Interviewer: The target is tachylectin from Geodermatophilaceae: MAPNVTFYRSDDGALSVGHIDGSVLTFENQGGAAPNRTHIVTIGPDVLFYRSDDGTFFVGRIDSSGHLIGSQSGSTVQDWTHIVTIGSNVLFYRSDDGEFSVGHIDSSGHLVETHSNRVAPNWTHIRAVGYNVLLYRSDDGKFSVGHIDSSGHLVETHSSGSASNWTHIVAVG

The starting nanobody is: EVQLVESGGGLVQAGGSLRLSCVASGIFDDFTAVAWYRQPPGNERDWVATIEGSRTYYADSVKGRFTVSRDNAKNTLYLQMNSLEPEDTATYYCWDELRSIWGQGTLVTVSS

Computed backbone of the complex, before any changes:
């Protein structure tokens, strides 16, 4: 199957799915309905769309015909500032108060929360690095390393300071 | 299986009004975004309006003239179109995002 690319236009909610087949981009299916989605992440075969100002979300999966087929629309906590995929898990984080939620998309295509709690506020960068997550705070150069365990819980394993005031962090690999 | 059926299209003079309906055979839930699109003759489908819960969104070309609403008791989405212009001539389609389905369309023709 050719790799797929989802295109989203925030001002009208338009969606298109394209794929690259023999070095040519072709577009499949036109549709879409919800403008102003702020975060889009992939979790395995699923795509999660989230709108921070009201907490609404939509989950879909691209089928063999190149169509994005919805599996869930719903509402969760608003104002998540970071949404990061780590393996088959998704981490939602709100920087103002350090709240987080960990979840995954089940076999029915539904978002299921497995853990929620609070970590330190004001992490500015959150990146998946393999099966680990790096949280970094640019204000004071502190970092935390963690992972999602087999129960779907966020476990912090290491923290320290770098004192380097990094502005950009990307995973390599 | 859910189906969407649009109705209410027809011929209308410029400056006139028309109300379109989109009846679903299943229930619209509050989180499902449902949209109106239109396809002018010889052109691609263009987004017109969305309703999602109590929130509504409009393309710039229809703001102030068109109103989307719904009646949950009837499983029906409405598009009230006022101050119609010839460029509003199109087949109008209802789109249900969650179920990824289109209606069959209803033709609106605006004469000058």
């Amino acid at each position: 199957m050719a790799p797929n690319v989802t295109f989203y236009r925030s001002d009208d909610g338009a969606l298109s799915v394209g794929h690259i087949d023999g070095s040519v981009l072709t577009f499949e299916n036109q549709g879409g309905a919800a403008p102003n989605r702020t975060h889009i992440v992939t979790i395995g075969p699923d795509v999660l769309f989230y709108r921070s100002d009201d907490g609404t979300f939509f989950v879909g999966r691209i089928d063999s015909s190149g169509h994005l087929i919805g599996s869930q629309s719903g509402s969760t906590v608003q104002d998540w500032t970071h949404i990061v995929t780590i393996g088959s898990n998704v981490l939602f984080y709100r920087s103002d108060d350090g709240e987080f939620s960990v979840g995954h998309i089940d076999s029915s295509g539904h978002l299921v929360e497995t853990h929620s709690n609070r970590v330190a506020p004001n992490w500015t960068h959150i990146r998946a690095v393999g099966y680990n997550v790096l949280l970094y705070r640019s204000d004071d150069g502190k970092f935390s390393v963690g992972h999602i365990d087999s129960s779907g819980h966020l476990v912090e394993t290491h923290s320290s300071g770098s004192a380097s005031n990094w502005t950009h962090i990307v995973a390599v690999g | 299986e859910v189906q969407l059926v649009e109705s209410g299209g027809g011929l209308v003079q410029a400056g006139g009004s028309l109300r379109l309906s989109c009846v679903a055979s299943g229930i619209f839930d509050d989180f499902t975004a449902v949209a109106w699109y239109r396809q002018p003759p010889g052109n691609e489908r263009d987004w017109v309006a969305t309703i999602e819960g109590s929130r509504t969104y409009y393309a710039d070309s229809v703001k102030g003239r068109f109103t989307v609403s719904r009646d949950n008791a009837k499983n029906t989405l409405y598009l009230q179109m006022n101050s119609l212009e010839p460029e509003d001539t199109a087949t109008y389609y209802c789109w249900d995002e969650l179920r990824s389905i289109w209606g069959q369309g209803t033709l609106v023709t605006v004469s000058s």

Designer: Every structure and outcome here is predicted by a model, not measured in an experiment.

Interviewer: Numbering each chain sequentially, the first round makes the binder replacements F31Y in CDR1 and S100Y in CDR3. Is that a gain, a loss or neutral for predicted binding?

Designer: A predicted loss. Binder F31 rests against target S73, G74 and S75, while binder S100 hydrogen-bonds to the backbone of target L68 and G70. Tyrosine may crowd that strand, but with no reliable pose, neither replacement can be singled out.

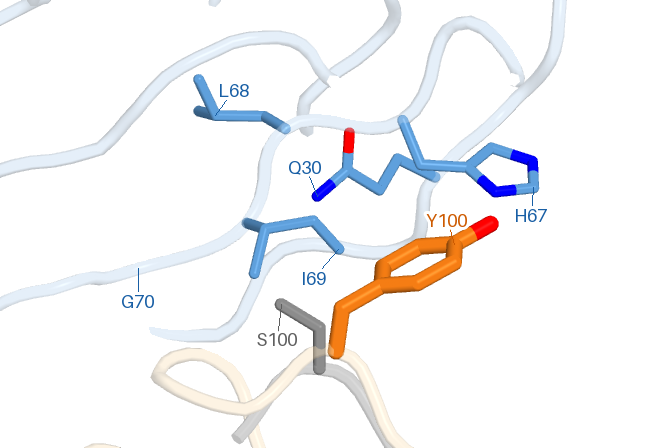
Binder S100Y, old side chain gray and new one orange, with target L68, I69 and G70 in blue. These views use one predicted model apiece and draw its polar contacts as dashes; some don't hold up in repeat predictions, and the text doesn't count them.

Interviewer: Do L98P and S100G, both in CDR3, make a weaker binder in the model?

Designer: Yes, far weaker, as modelled. Binder L98 lies along target G70 to Q72. Proline constrains the backbone and glycine removes serine's hydroxyl, so either could unsettle the loop, though the variant's placement is uncertain.

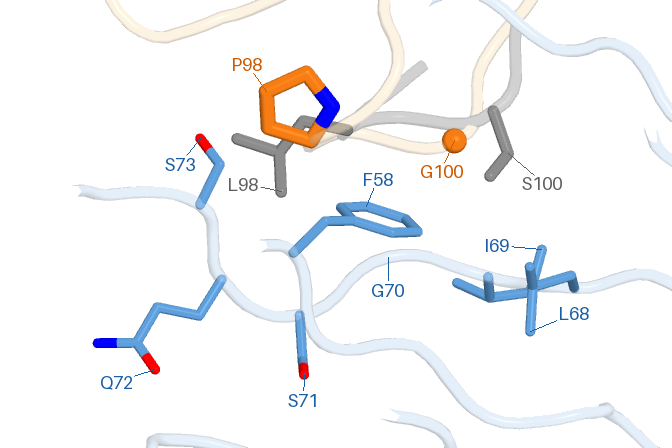
Binder L98P and S100G beside target F58 and L68 to S73.

Interviewer: Is F31L, with E52G in CDR2, likely to strengthen binding?

Designer: No, it is predicted to weaken it greatly. The pair removes an aromatic ring and binder E52's salt bridge to target R51, and no dependable pose emerges.

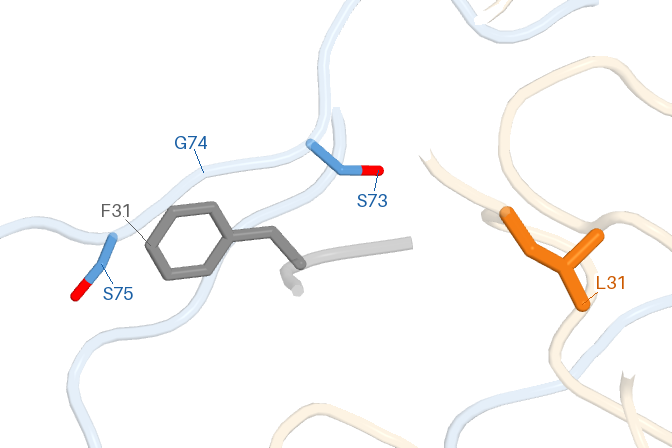
Binder F31L, overlaid on the parent's pose, near target S73, G74 and S75.

Interviewer: Is predicted binding enhanced by T32S in CDR1?

Designer: Yes, enhanced in the model, and this becomes the parent. Binder T32 only grazes target S73, whereas serine settles against target F58. Losing a methyl group seems to let the loop reseat: binder D29 gains a hydrogen bond to target S73, although binder A35 and T50 let go of target A33.

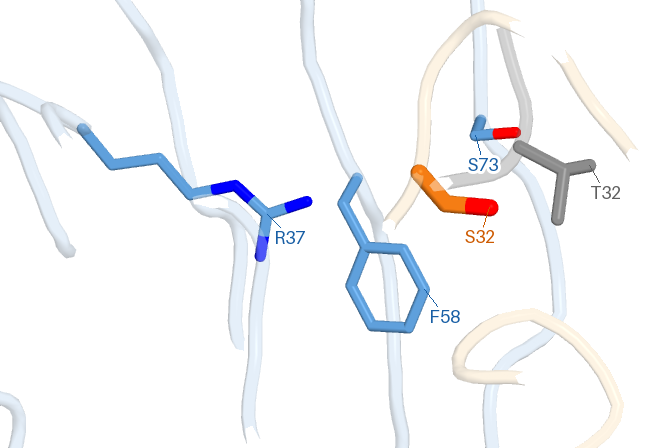
Binder T32S with target R37, F58 and S73.

Interviewer: Would F31Y with E52Q make the binder better?

Designer: Probably, yes, and both carry forward. Binder Y31 still covers target S73 to S75. Binder E52 pairs with target R51 but sits near the negative D54; glutamine hydrogen-bonds to R51 without that repulsion. This may explain the predicted gain, though neither replacement is isolated.

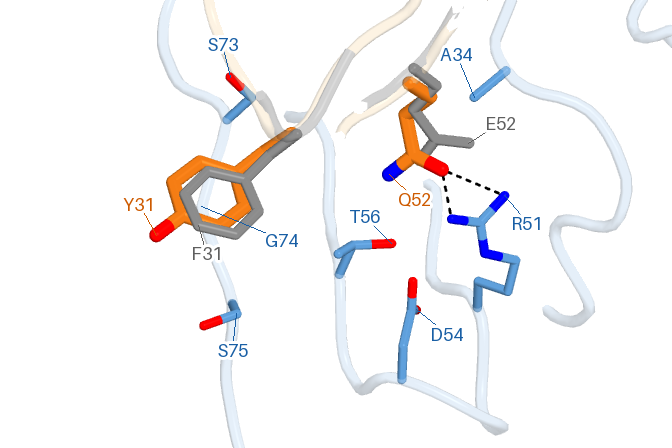
Binder F31Y and E52Q with target R51, D54 and S73 to S75.

Interviewer: How would you label S32T with Y57R in CDR2: gain, loss or neutral?

Designer: A large predicted loss, with no trustworthy pose. The methyl returns at binder position 32, and a flexible, charged chain replaces the ring lying on target P35.

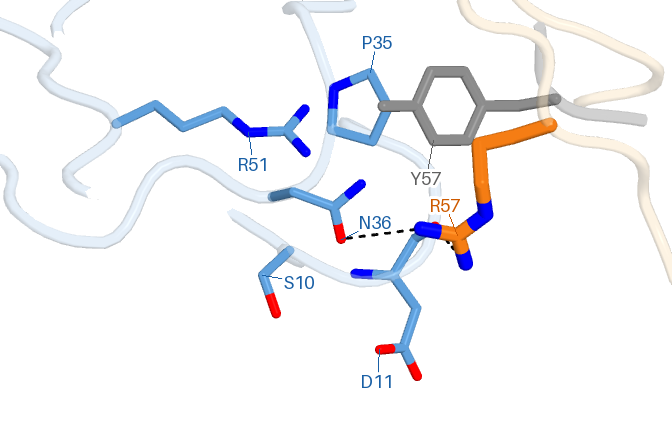
Binder Y57R near target P35, N36 and R51.

Interviewer: I wonder whether S32V alone weakens predicted binding.

Designer: Yes, the model makes it far weaker. Valine leaves target F58 and merely brushes S73, and binder D29 loses its hydrogen bond. This largely restores the arrangement seen with threonine, suggesting that branching next to the backbone fits poorly here.

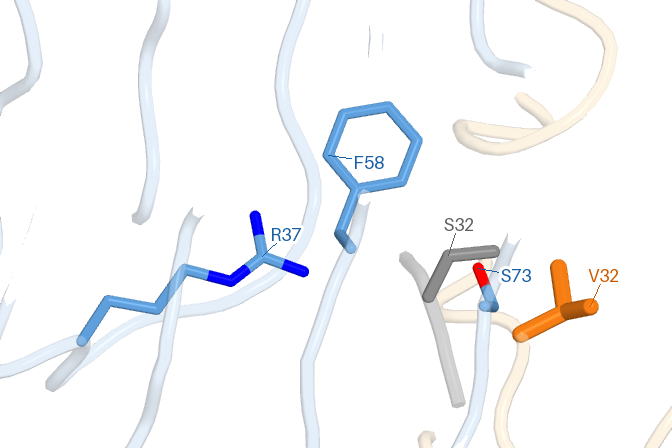
Binder S32V with target R37, F58 and S73.

Interviewer: Are R55S in CDR2 and E97F in CDR3 likely to strengthen binding?

Designer: No, it is expected to fall sharply. In the parent, binder R55 forms salt bridges with target D53 and D54, as binder E97 does with target R37. Both binder charges disappear, and the variant cannot be placed reliably.

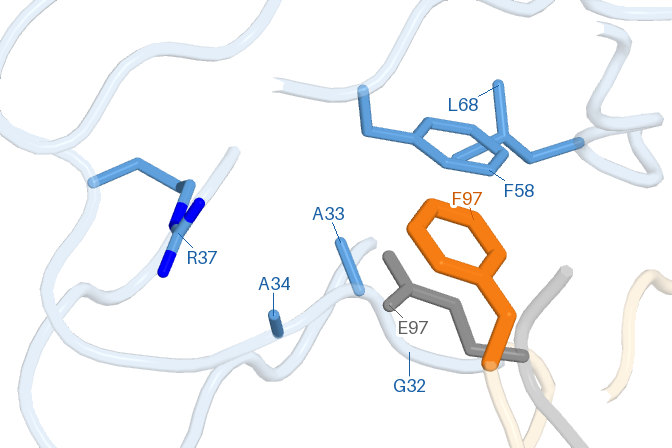
Binder E97F among target A33, R37 and F58.

Interviewer: Does Y57T enhance computed binding?

Designer: No, computed binding is diminished. Threonine still touches target P35, but presumably covers proline's ring less well than an aromatic face does.

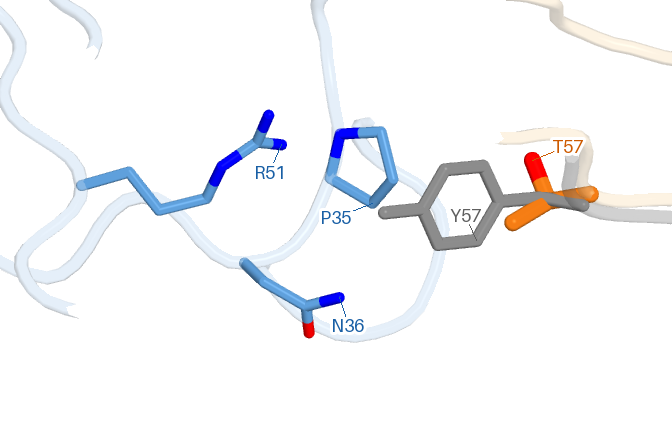
Binder Y57T beside target P35, N36 and R51.

Interviewer: Would S32F with R55L improve the binder?

Designer: Probably not; it looks far worse, and its pose is unresolved. Phenylalanine may be too bulky where serine meets target F58, and leucine cannot form salt bridges with target D53 and D54.

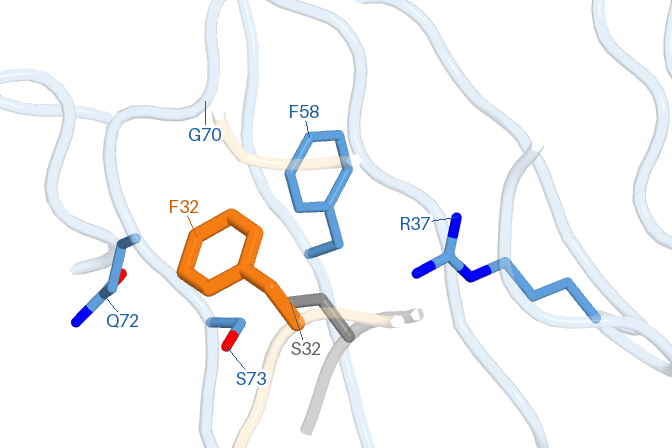
Binder S32F near target F58, Q72 and S73.

Interviewer: Gain, loss or neutral for binder A33Y in CDR1 with W95S in CDR3?

Designer: A heavy loss in the prediction. Binder A33 nestles against target A33 and A34, while binder W95 covers target Q30 and G31 and hydrogen-bonds to the G32 backbone. Crowding one site and emptying the other could both hurt, but no firm pose confirms it.

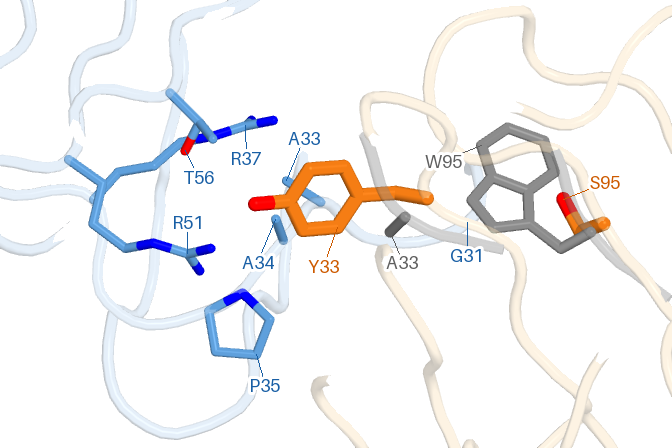
Binder A33Y and W95S, overlaid on the parent's pose, with target G31, A33 and A34.

Interviewer: Can you tell me whether Y57W with L98F makes a weaker binder?

Designer: Not weaker; predicted to be stronger, in fact, and it becomes the parent. Binder W57 stays on target P35 and adds a hydrogen bond to N36. Binder F98 keeps leucine's contacts with target F58, G70 and Q72 and also reaches S71 and S73. The larger surfaces may fit better, though the credit cannot be divided.

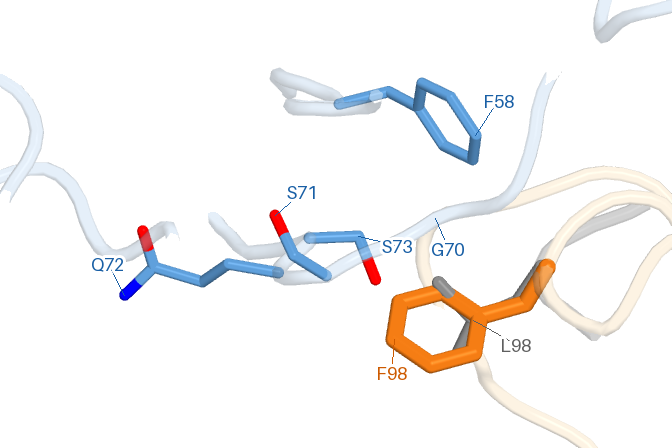
Binder L98F with target F58 and G70 to S73.

Interviewer: Is S32Y with A33W likely to strengthen binding?

Designer: No, predicted binding drops steeply. Small binder residues facing target F58, A33 and A34 give way to large rings. Crowding is plausible, although the geometry is uncertain.

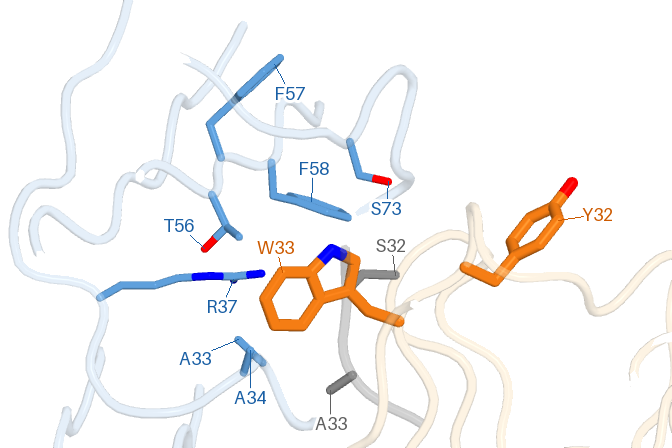
Binder S32Y and A33W with target A33, A34 and F58.

Interviewer: Is modelled binding enhanced by F98T?

Designer: No, greatly diminished in the model. Threonine hydrogen-bonds to target S73 but gives up target F58 and the backbone hydrogen bond with G70. Binder S32 also leaves target F58, so a large side chain at binder position 98 may help seat both loops.

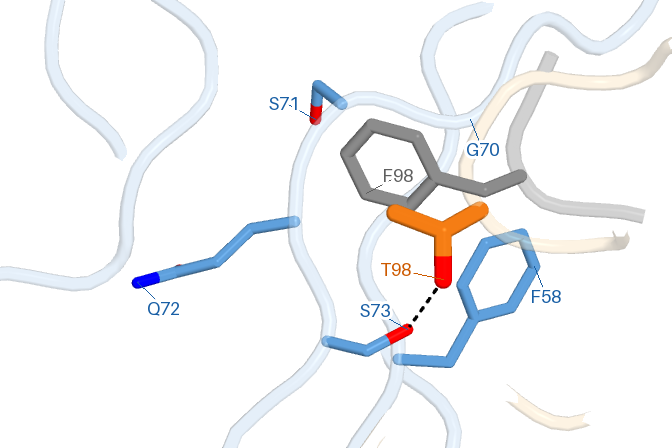
Binder F98T with target F58, G70, Q72 and S73.

Interviewer: Would W95Y make the binder better?

Designer: Probably not; it looks much worse, with no convincing pose. Tyrosine apparently cannot reproduce tryptophan's fit over target Q30 and G31 or its hydrogen bond to the G32 backbone.

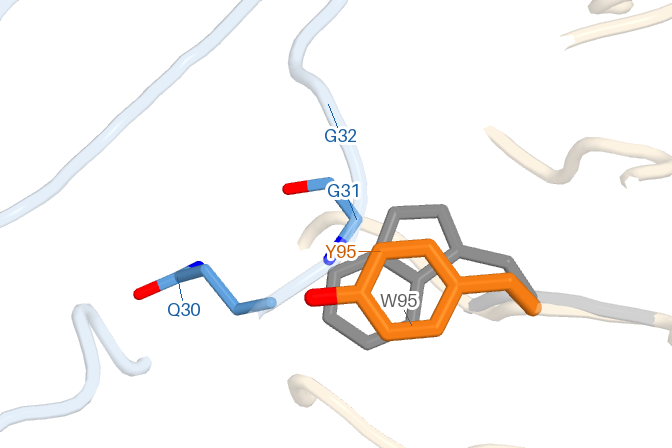
Binder W95Y, overlaid on the parent's pose, with target Q30, G31 and G32.

Interviewer: Is Y31H with F98M a gain, a loss or neutral?

Designer: About neutral by prediction, so the parent stays. Histidine still meets target S73 and G74. Methionine retains target F58 and the G70 backbone bond, both lost with threonine, which may be why it is tolerated.

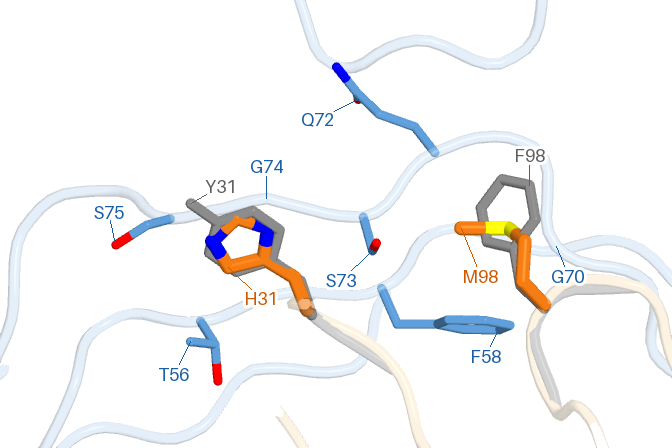
Binder Y31H and F98M with target F58, G70, S73 and G74.

Interviewer: Might W57T with F98Y make a weaker binder?

Designer: Yes, weaker as computed. Binder Y98 keeps phenylalanine's contacts and adds hydrogen bonds to the backbone of target S71 and Q72, but binder T57 loses the bond to target N36. Threonine also fares poorly there on its own, making it the likelier cause.

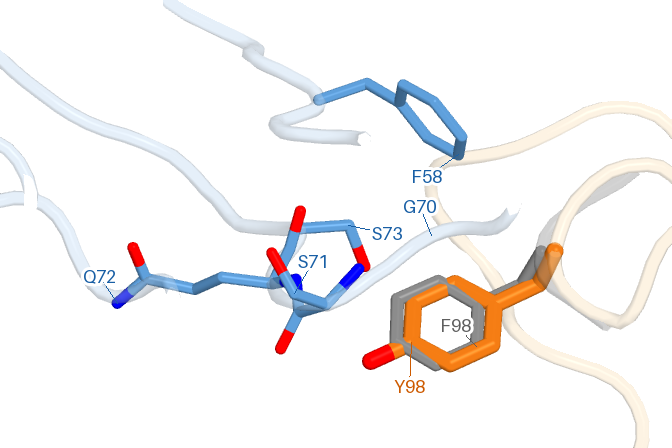
Binder F98Y with target F58, S71 and Q72.

Interviewer: Which design is best overall?

Designer: The one carrying F31Y, T32S, E52Q, Y57W and L98F, predicted to be far better than the start, with a confidently modelled interface: EVQLVESGGGLVQAGGSLRLSCVASGIFDDYSAVAWYRQPPGNERDWVATIQGSRTWYADSVKGRFTVSRDNAKNTLYLQMNSLEPEDTATYYCWDEFRSIWGQGTLVTVSS

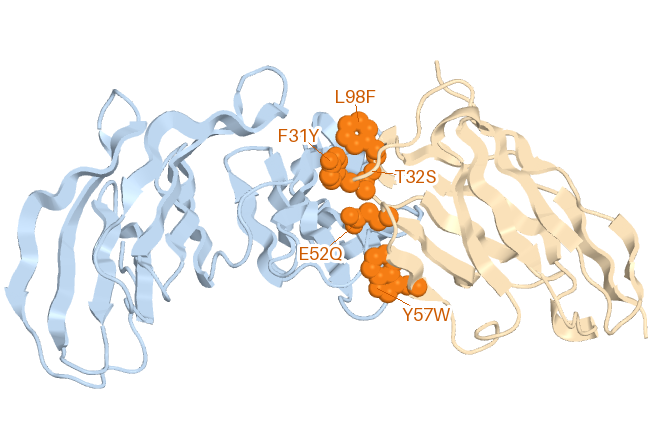
The final complex, target pale blue and binder pale orange, with side chains that differ from the start as orange spheres.

Interviewer: What does this target want from a binder?

Designer: The predictions favor broad side chains over the target's glycine-rich strands and its proline. That means tryptophan at binder position 95, where even tyrosine falls well short, and an aromatic ring at 57 against target P35. Binder position 98 suits a sizeable hydrophobic residue, such as phenylalanine or perhaps methionine, that reaches target F58 and preserves the backbone bond to G70. A ring at binder position 31 covers target S73 and G74.

They also favor small residues in CDR1, with serine at 32 and alanine at 33. Around the target's charges, the preferred design has binder Q52 at target R51, binder R55 at target D53 and D54, and binder E97 at target R37. The evidence for binder positions 31, 33, 52, 55, 97 and 100 comes only from paired replacements, so it is less certain.

The predictions argue against threonine or valine at 32 and threonine at 57 or 98. More tentatively, they discourage bulky rings at 32, 33 or 100, proline at 98, and removing the salt bridges at 55 and 97.